# Side-chain preferences of a nanobody modelled against NatE

A glutamate on one of the target's helices is the most distinctive residue of this site, with several side chains of the starting nanobody gathered around it. The target is NatE, an N-terminal methionine N(alpha)-acetyltransferase from Caenorhabditis. All structures and binding effects described here are computed, and only experiments could confirm them.

Target sequence: MFADLTQIDDFNIGKVKTLNQGIFPVSYSPTFYQECMDNDLCQTIIQHGEAVAIVCLKPEIVGCAKVMYVRSLGVSPLLRESGIGSRLLHFVEMKTREYKLDKIMLHVQVSNQIAIDFYQRRGFVLVETVKNYYRRCLPADAHLMIRRLQ

Starting nanobody: QVQLQESGGGLVQAGGSLRLSCAASGRTFGLDAMGWFRQAPGKEREFVAAISLFRGITKYVDSVKGRFTISRDNSKNTVYLEMNSLKPEDTAVYYCGARLGNYYDESEEEGYDYWGQGTQVTVSS

Predicted complex (target, then binder):
Amino acid sequence: MFADLTQIDDFNIGKVKTLNQGIFPVSYSPTFYQECMDNDLCQTIIQHGEAVAIVCLKPEIVGCAKVMYVRSLGVSPLLRESGIGSRLLHFVEMKTREYKLDKIMLHVQVSNQIAIDFYQRRGFVLVETVKNYYRRCLPADAHLMIRRLQ
Amino acid sequence: QVQLQESGGGLVQAGGSLRLSCAASGRTFGLDAMGWFRQAPGKEREFVAAISLFRGITKYVDSVKGRFTISRDNSKNTVYLEMNSLKPEDTAVYYCGARLGNYYDESEEEGYDYWGQGTQVTVSS
């Protein structure tokens, strides 16, 4: 069963904020939400009047390479193991190819073993651990993970 | 590590204009915002302006709205502060800051991970 991805807009932004407050260890800035609105790289899934998923992407330059950076990717705890996370990564892959990029990069909190396992099963590899990335929470360290598209 | 280099400061008469630049170099991956703060003698460092590096959303302290404009180049590694209609109370050392991640308000000094050395702006009567 495919849940519909939809852009984040004035009508659903409040629901997206509520989701994010429940699943991420830190609060995103007001500017983050402004940047997510009316943006084809930023999507949510609304089910039964509630946001249950978010994905937000940014093309980024790293050295001489262009990558798709995942600014946010999350699923409601109530719907984990339902395939929604894989559907979000499919969206990331499609946008990465659409932008003619061949790498996806993200940071994940070092204690978030569920997310680390999820990404590793889907072809991401850990390339670096960044100290004090999340300065307002514990643990503060993040893993930088990369997946190359074929 | 990221290095920030400010330039463009100097002495100017009231009503005049200056353009500050801040170039970021080194390992700039993951920078999400850049901003300007200023510190006058005997005062605390205060927020002036910031710009997000994804979609260019700007924020200003009320005292500079309409007079100052923050902008960035296409590479997102250099930001500018165009300062017009300068007043003597704008006299300060101007510091450029850069922020990793998107979890802090751009007006909060403690949210910035890297700082430049500062450039002096002096506005004479």

Numbering runs sequentially along each chain, without an antibody scheme. The glutamate is target E35, which faces the binder's CDR2 loop. CDR1 lies against the target's strands, while CDR3 reaches from target V26 and F32 across to R135 and R136. Each trial mutates the best design so far and is compared with it, and only improvements are carried forward.

## Trial 1

E110->N removes a charge from CDR3, where the glutamate forms a salt bridge with target R136 and a backbone hydrogen bond with R135. Where this mutation is made, the binder's predicted affinity is essentially preserved, so the starting design stays. N110 keeps the backbone bond but loses the bridge, which suggests that this charge pair contributes little.

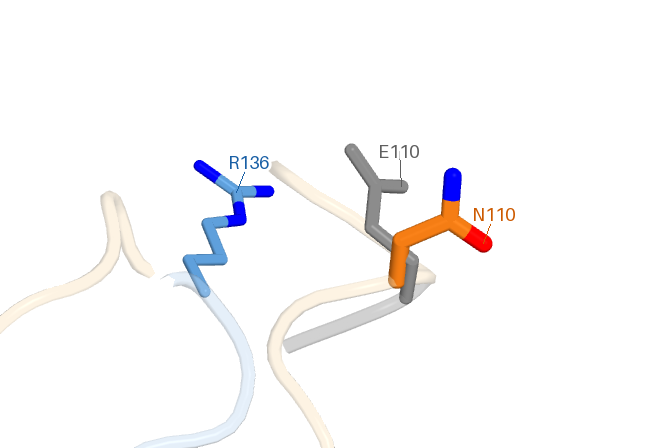
E110->N beside target R136, with the old side chain in gray, the new one in orange and the target in blue. Each close-up shows one of several predicted models, with close polar atoms joined by dashes; the description keeps to bonds found in a majority of the models.

## Trial 2

R55->H changes a CDR2 arginine that rests against target E35 and N39 and hydrogen-bonds with E35 and the backbone of M37. Once histidine is introduced, the modelled interaction weakens sharply. The variant has no reliable placement on the target. Histidine is shorter and mostly neutral, so it probably cannot reproduce arginine's bonds to the target backbone.

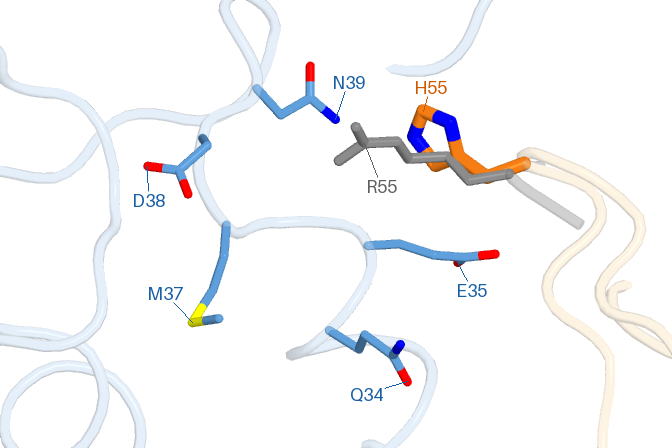
R55->H near target E35, M37 and N39.

## Trial 3

R55->Y replaces the same arginine, while E106->S shortens a CDR3 glutamate that touches and hydrogen-bonds to target T31. If both go ahead, the best design so far is predicted to be much the better binder. No dependable binding geometry emerges. Losing the arginine could be explanation enough, leaving the effect of S106 unknown.

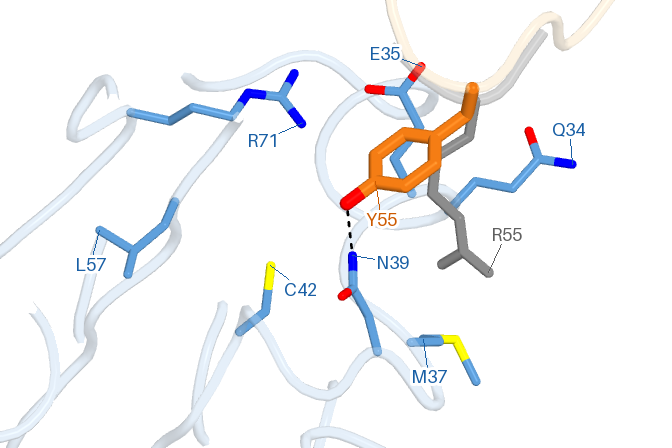
R55->Y among target E35, M37, N39 and R71.

## Trial 4

N102->L alters a CDR3 residue that lies against target Y28 and F32 and makes backbone hydrogen bonds with S29. Where leucine is placed here, predicted affinity climbs, and the mutation is carried forward. L102 retains the S29 bonds and now sits against T31 and F32. A nonpolar side chain probably suits the phenylalanine ring better than an amide, which must shed water to approach it.

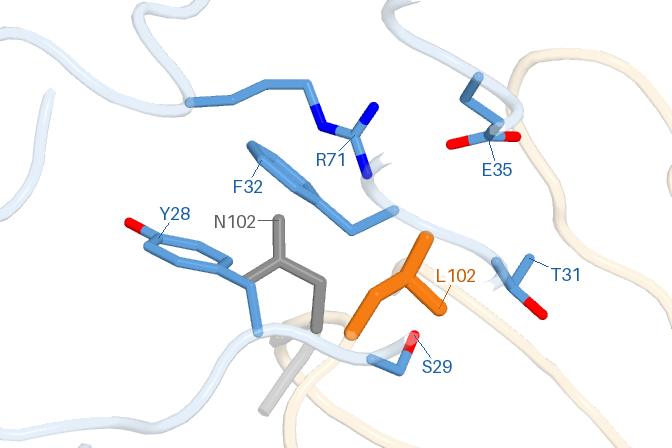
N102->L beside target Y28, S29, T31 and F32.

## Trial 5

R99->M and Y112->F both make CDR3 less polar. R99 has no persistent target contact, and Y112 has a backbone hydrogen bond with target R135. Once the pair is introduced, the computed interaction strengthens, and both are kept. M99 still makes no lasting contact and F112 only grazes R135, while binder G111 bonds to R135 and binder F54 reaches target L41. These contacts do not clearly explain the gain, and neither mutation can be credited alone.

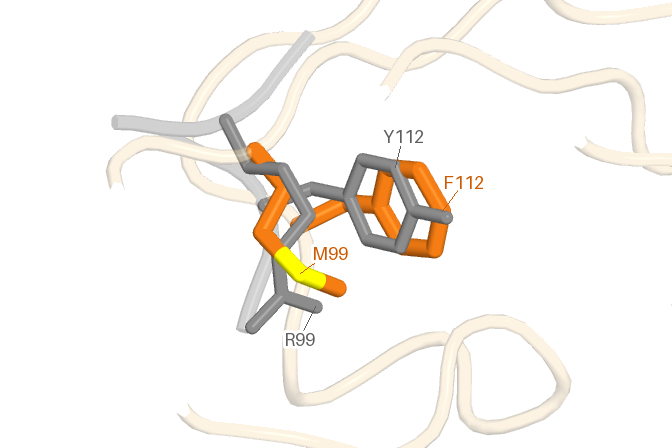
R99->M and Y112->F, with no target residue near enough to be drawn.

## Trial 6

L102->F enlarges the leucine lying against target T31 and F32, and F112->Y restores a hydroxyl to a residue that skims R135. If these go ahead, the best design so far is roughly matched in predicted binding, and it stays in place. F102 settles against target V26, Y28, Y133 and Y134, binder G101 takes over backbone pairing with S29, and Y112 remains marginal. The loop seems able to accommodate another hydrophobic residue by rearranging, although the two mutations could mask each other.

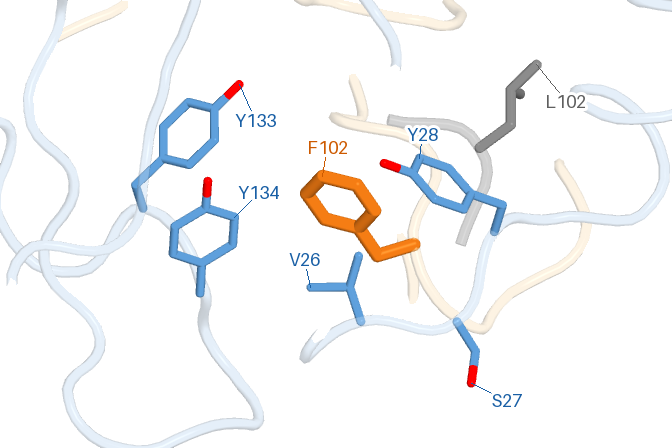
L102->F with target V26, Y28, Y133 and Y134, the earlier binder overlaid on the new pose.

## Trial 7

S52->N and R55->N change two CDR2 residues that hydrogen-bond with target E35, the arginine also bonding to M37. Where both are made, predicted affinity falls steeply. The model cannot position this variant with confidence. Amides can donate hydrogen bonds, but their reach may be unsuitable here, and this trial cannot divide the loss between them.

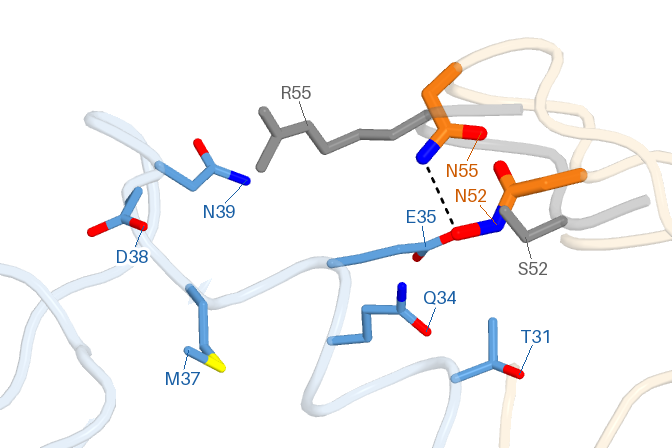
S52->N and R55->N near target T31, E35 and M37.

## Trial 8

R55->F puts an aromatic ring in place of the arginine bonded to target E35 and M37. Once it is introduced, the predicted interaction weakens greatly, and no convincing complex forms. Phenylalanine has no side-chain hydrogen-bond donor, so bulk alone appears to be insufficient.

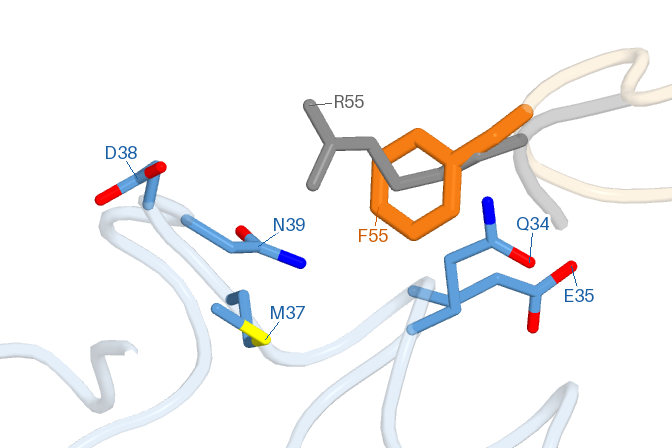
R55->F near target E35, M37 and D38.

## Trial 9

L102->N returns asparagine to the position that contacts target T31 and F32 and pairs with S29. If this goes ahead, the best design so far is expected to remain the better binder. N102 adds a hydrogen bond to S29 but gives up the packing against T31 and F32. As in trial 4, nonpolar contact seems more valuable here than an amide.

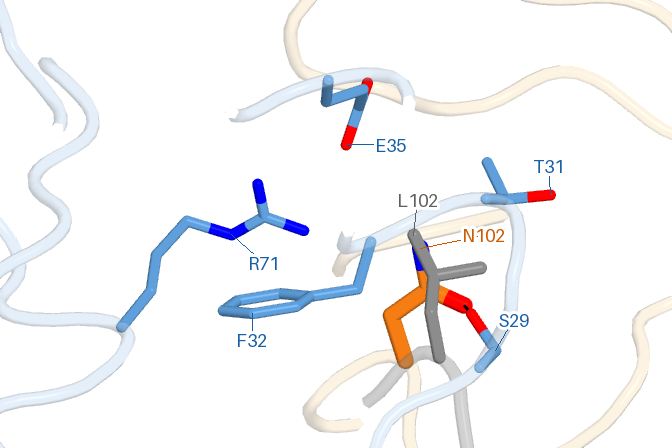
L102->N beside target S29, T31 and F32.

## Trial 10

I57->T makes a CDR2 residue smaller and more polar where it covers target T31, Q34 and E35. Where threonine is substituted, predicted affinity slips. T57 gains hydrogen bonds to E35 but leaves Q34, and binder F54 loses its backbone bond to E35 and its contact with L41. The new bonds apparently do not repay the poorer fit along the helix.

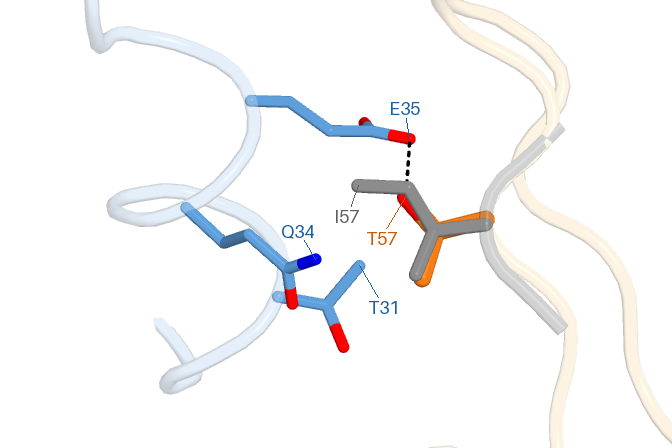
I57->T against target T31, Q34 and E35.

## Trial 11

S52->N, now by itself, enlarges the serine that hydrogen-bonds to target E35. Once it is introduced, the modelled interaction weakens substantially. N52 still bonds to E35 and presses against both it and T31, but binder F54 loses its backbone bond to E35 and binder I57 leaves T31. The larger side chain probably crowds its neighbours out of position.

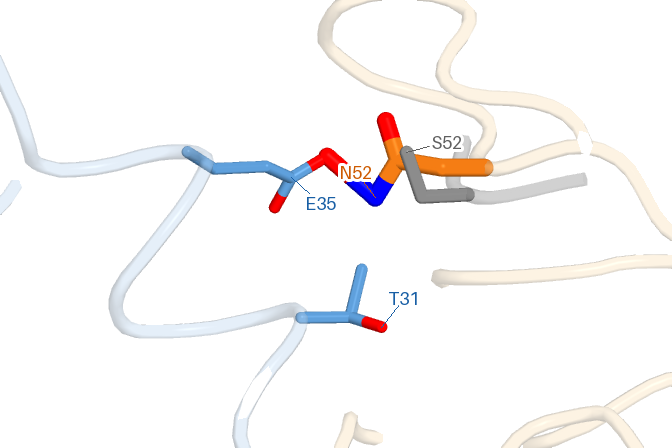
S52->N beside target T31 and E35.

## Trial 12

F54->R replaces a CDR2 ring that nestles against target E35, N39, L41 and K58, with its backbone bonded to E35. If this goes ahead, the best design so far is predicted to be the better binder by a wide margin. The variant finds no trustworthy pose. Although E35 might attract an arginine, the mutation sacrifices the ring's packing and would probably bring positive charge close to target K58 and R71.

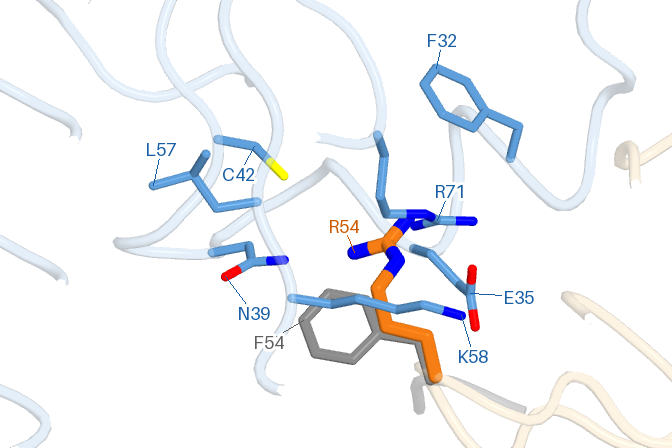
F54->R among target E35, N39, K58 and R71.

## Trial 13

R55->G removes the side chain that reaches the backbone of target E35 and M37. Where glycine is used, computed affinity drops heavily, and the binder's placement becomes uncertain. With no side chain left to clash, the result suggests that arginine's own interactions are needed, though glycine may also loosen the loop.

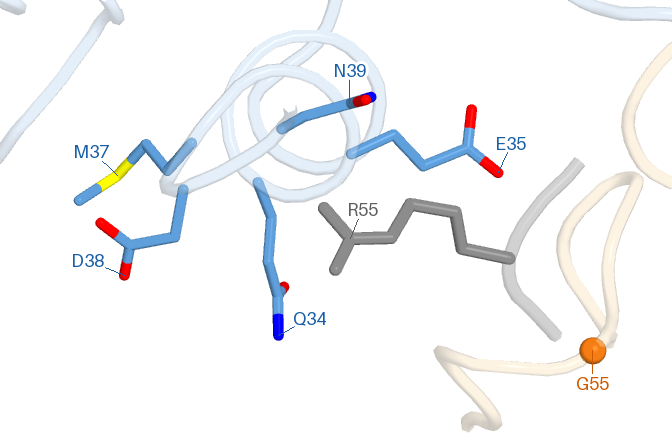
R55->G near target E35, M37 and N39.

## Trial 14

F29->Y adds a hydroxyl to the CDR1 ring lying on target V62, M105, H107 and L144. Once it is introduced, the predicted interaction strengthens, and tyrosine is carried forward. Y29 keeps all these contacts except H107, and binder framework residue N77 gains a hydrogen bond to the backbone of target I61. The hydroxyl has no evident target partner, so the benefit may come from a small shift in how the binder sits.

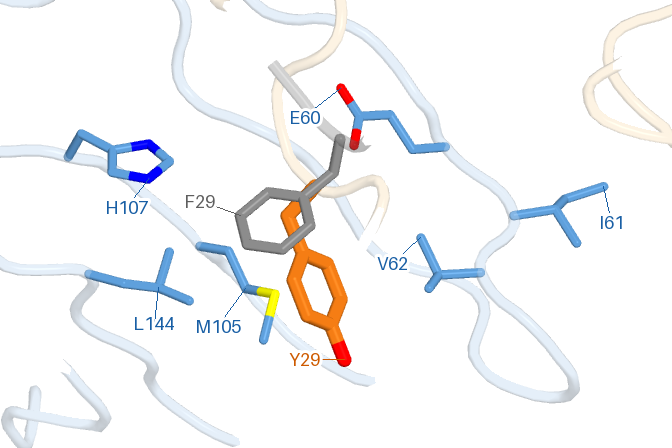
F29->Y against target V62, M105, H107 and L144.

## Trial 15

G30->A adds a methyl to a CDR1 residue whose backbone bonds to target E60, and Y103->H shrinks a CDR3 ring lying against target V26, Y28 and Y133. If both go ahead, the best design so far is expected to bind better than the variant. A30 loses the E60 bond and only brushes the target, while H103 gains a bond to the S27 backbone but leaves Y133. The bonds from binder N77 and G111 also disappear. Either a disturbed CDR1 or reduced aromatic contact could be responsible.

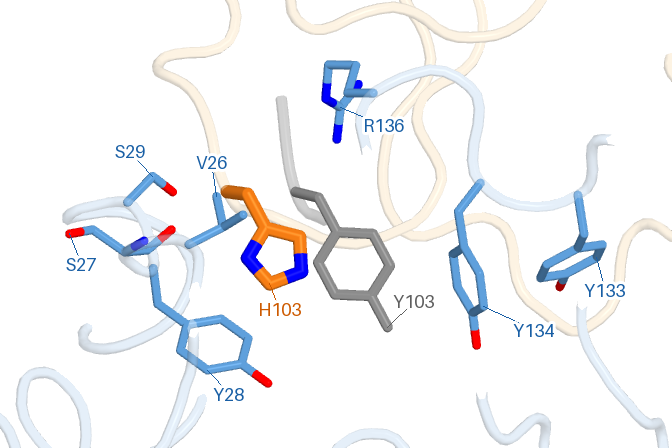
Y103->H near target V26, S27, Y28 and Y133.

## Trial 16

L53->K charges a CDR2 residue in faint contact with target E35 and K58, while I57->L moves the branch point of the side chain covering T31, Q34 and E35. Where both are made, predicted affinity declines. K53 merely skims E35 without a salt bridge, and L57 loses T31. Isoleucine's shape may fit the helix better, but the lysine's effect cannot be separated from it.

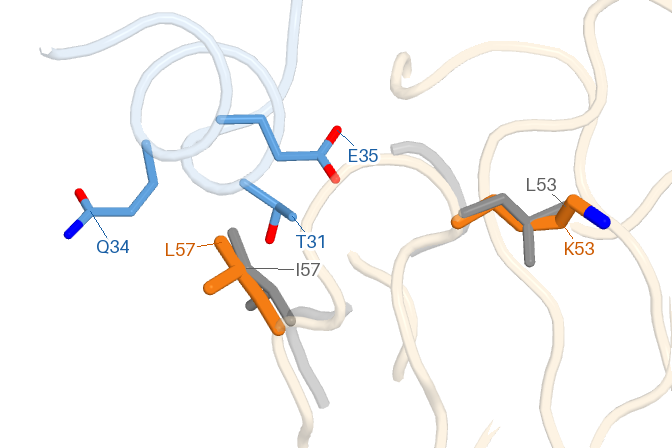
L53->K and I57->L near target T31, Q34 and E35.

## What the predictions favor

The best design overall comes from trial 14 and carries F29->Y, R99->M, N102->L and Y112->F. It is predicted to bind far better than the starting nanobody, with a confidently modelled interface.

Final nanobody: QVQLQESGGGLVQAGGSLRLSCAASGRTYGLDAMGWFRQAPGKEREFVAAISLFRGITKYVDSVKGRFTISRDNSKNTVYLEMNSLKPEDTAVYYCGAMLGLYYDESEEEGFDYWGQGTQVTVSS

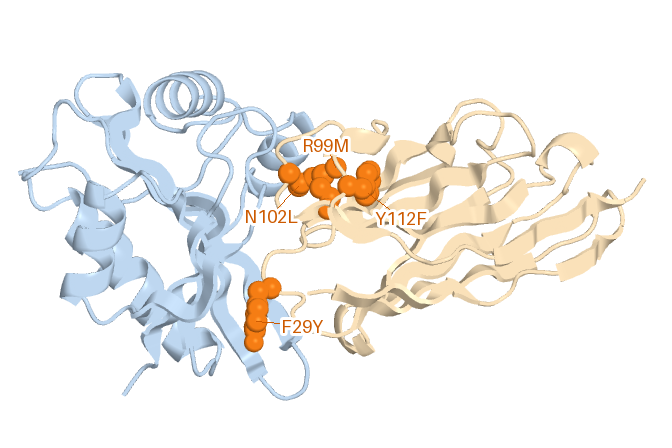
The final complex, with the target in pale blue, the binder in pale orange and the mutated side chains as orange spheres.

The predictions favor leaving CDR2 intact around target E35. This means a small serine at binder position 52, a phenylalanine ring at 54, isoleucine at 57 and arginine at 55, for which no tested replacement yields a reliable complex.

Elsewhere they favor a hydrophobic residue at binder position 102, with leucine against target T31 and F32, and tyrosine at 29 over target V62, M105 and L144. The binder's M99 and F112 are supported only as a pair, as is retaining G30 and Y103. The salt bridge from binder E110 appears dispensable, while those from binder R27, D32 and D113 remain untested.

The changes the predictions discourage are enlarging binder position 52, placing positive charge at 54, removing the arginine at 55, and trading nonpolar contact at 57 or 102 for extra hydrogen bonds.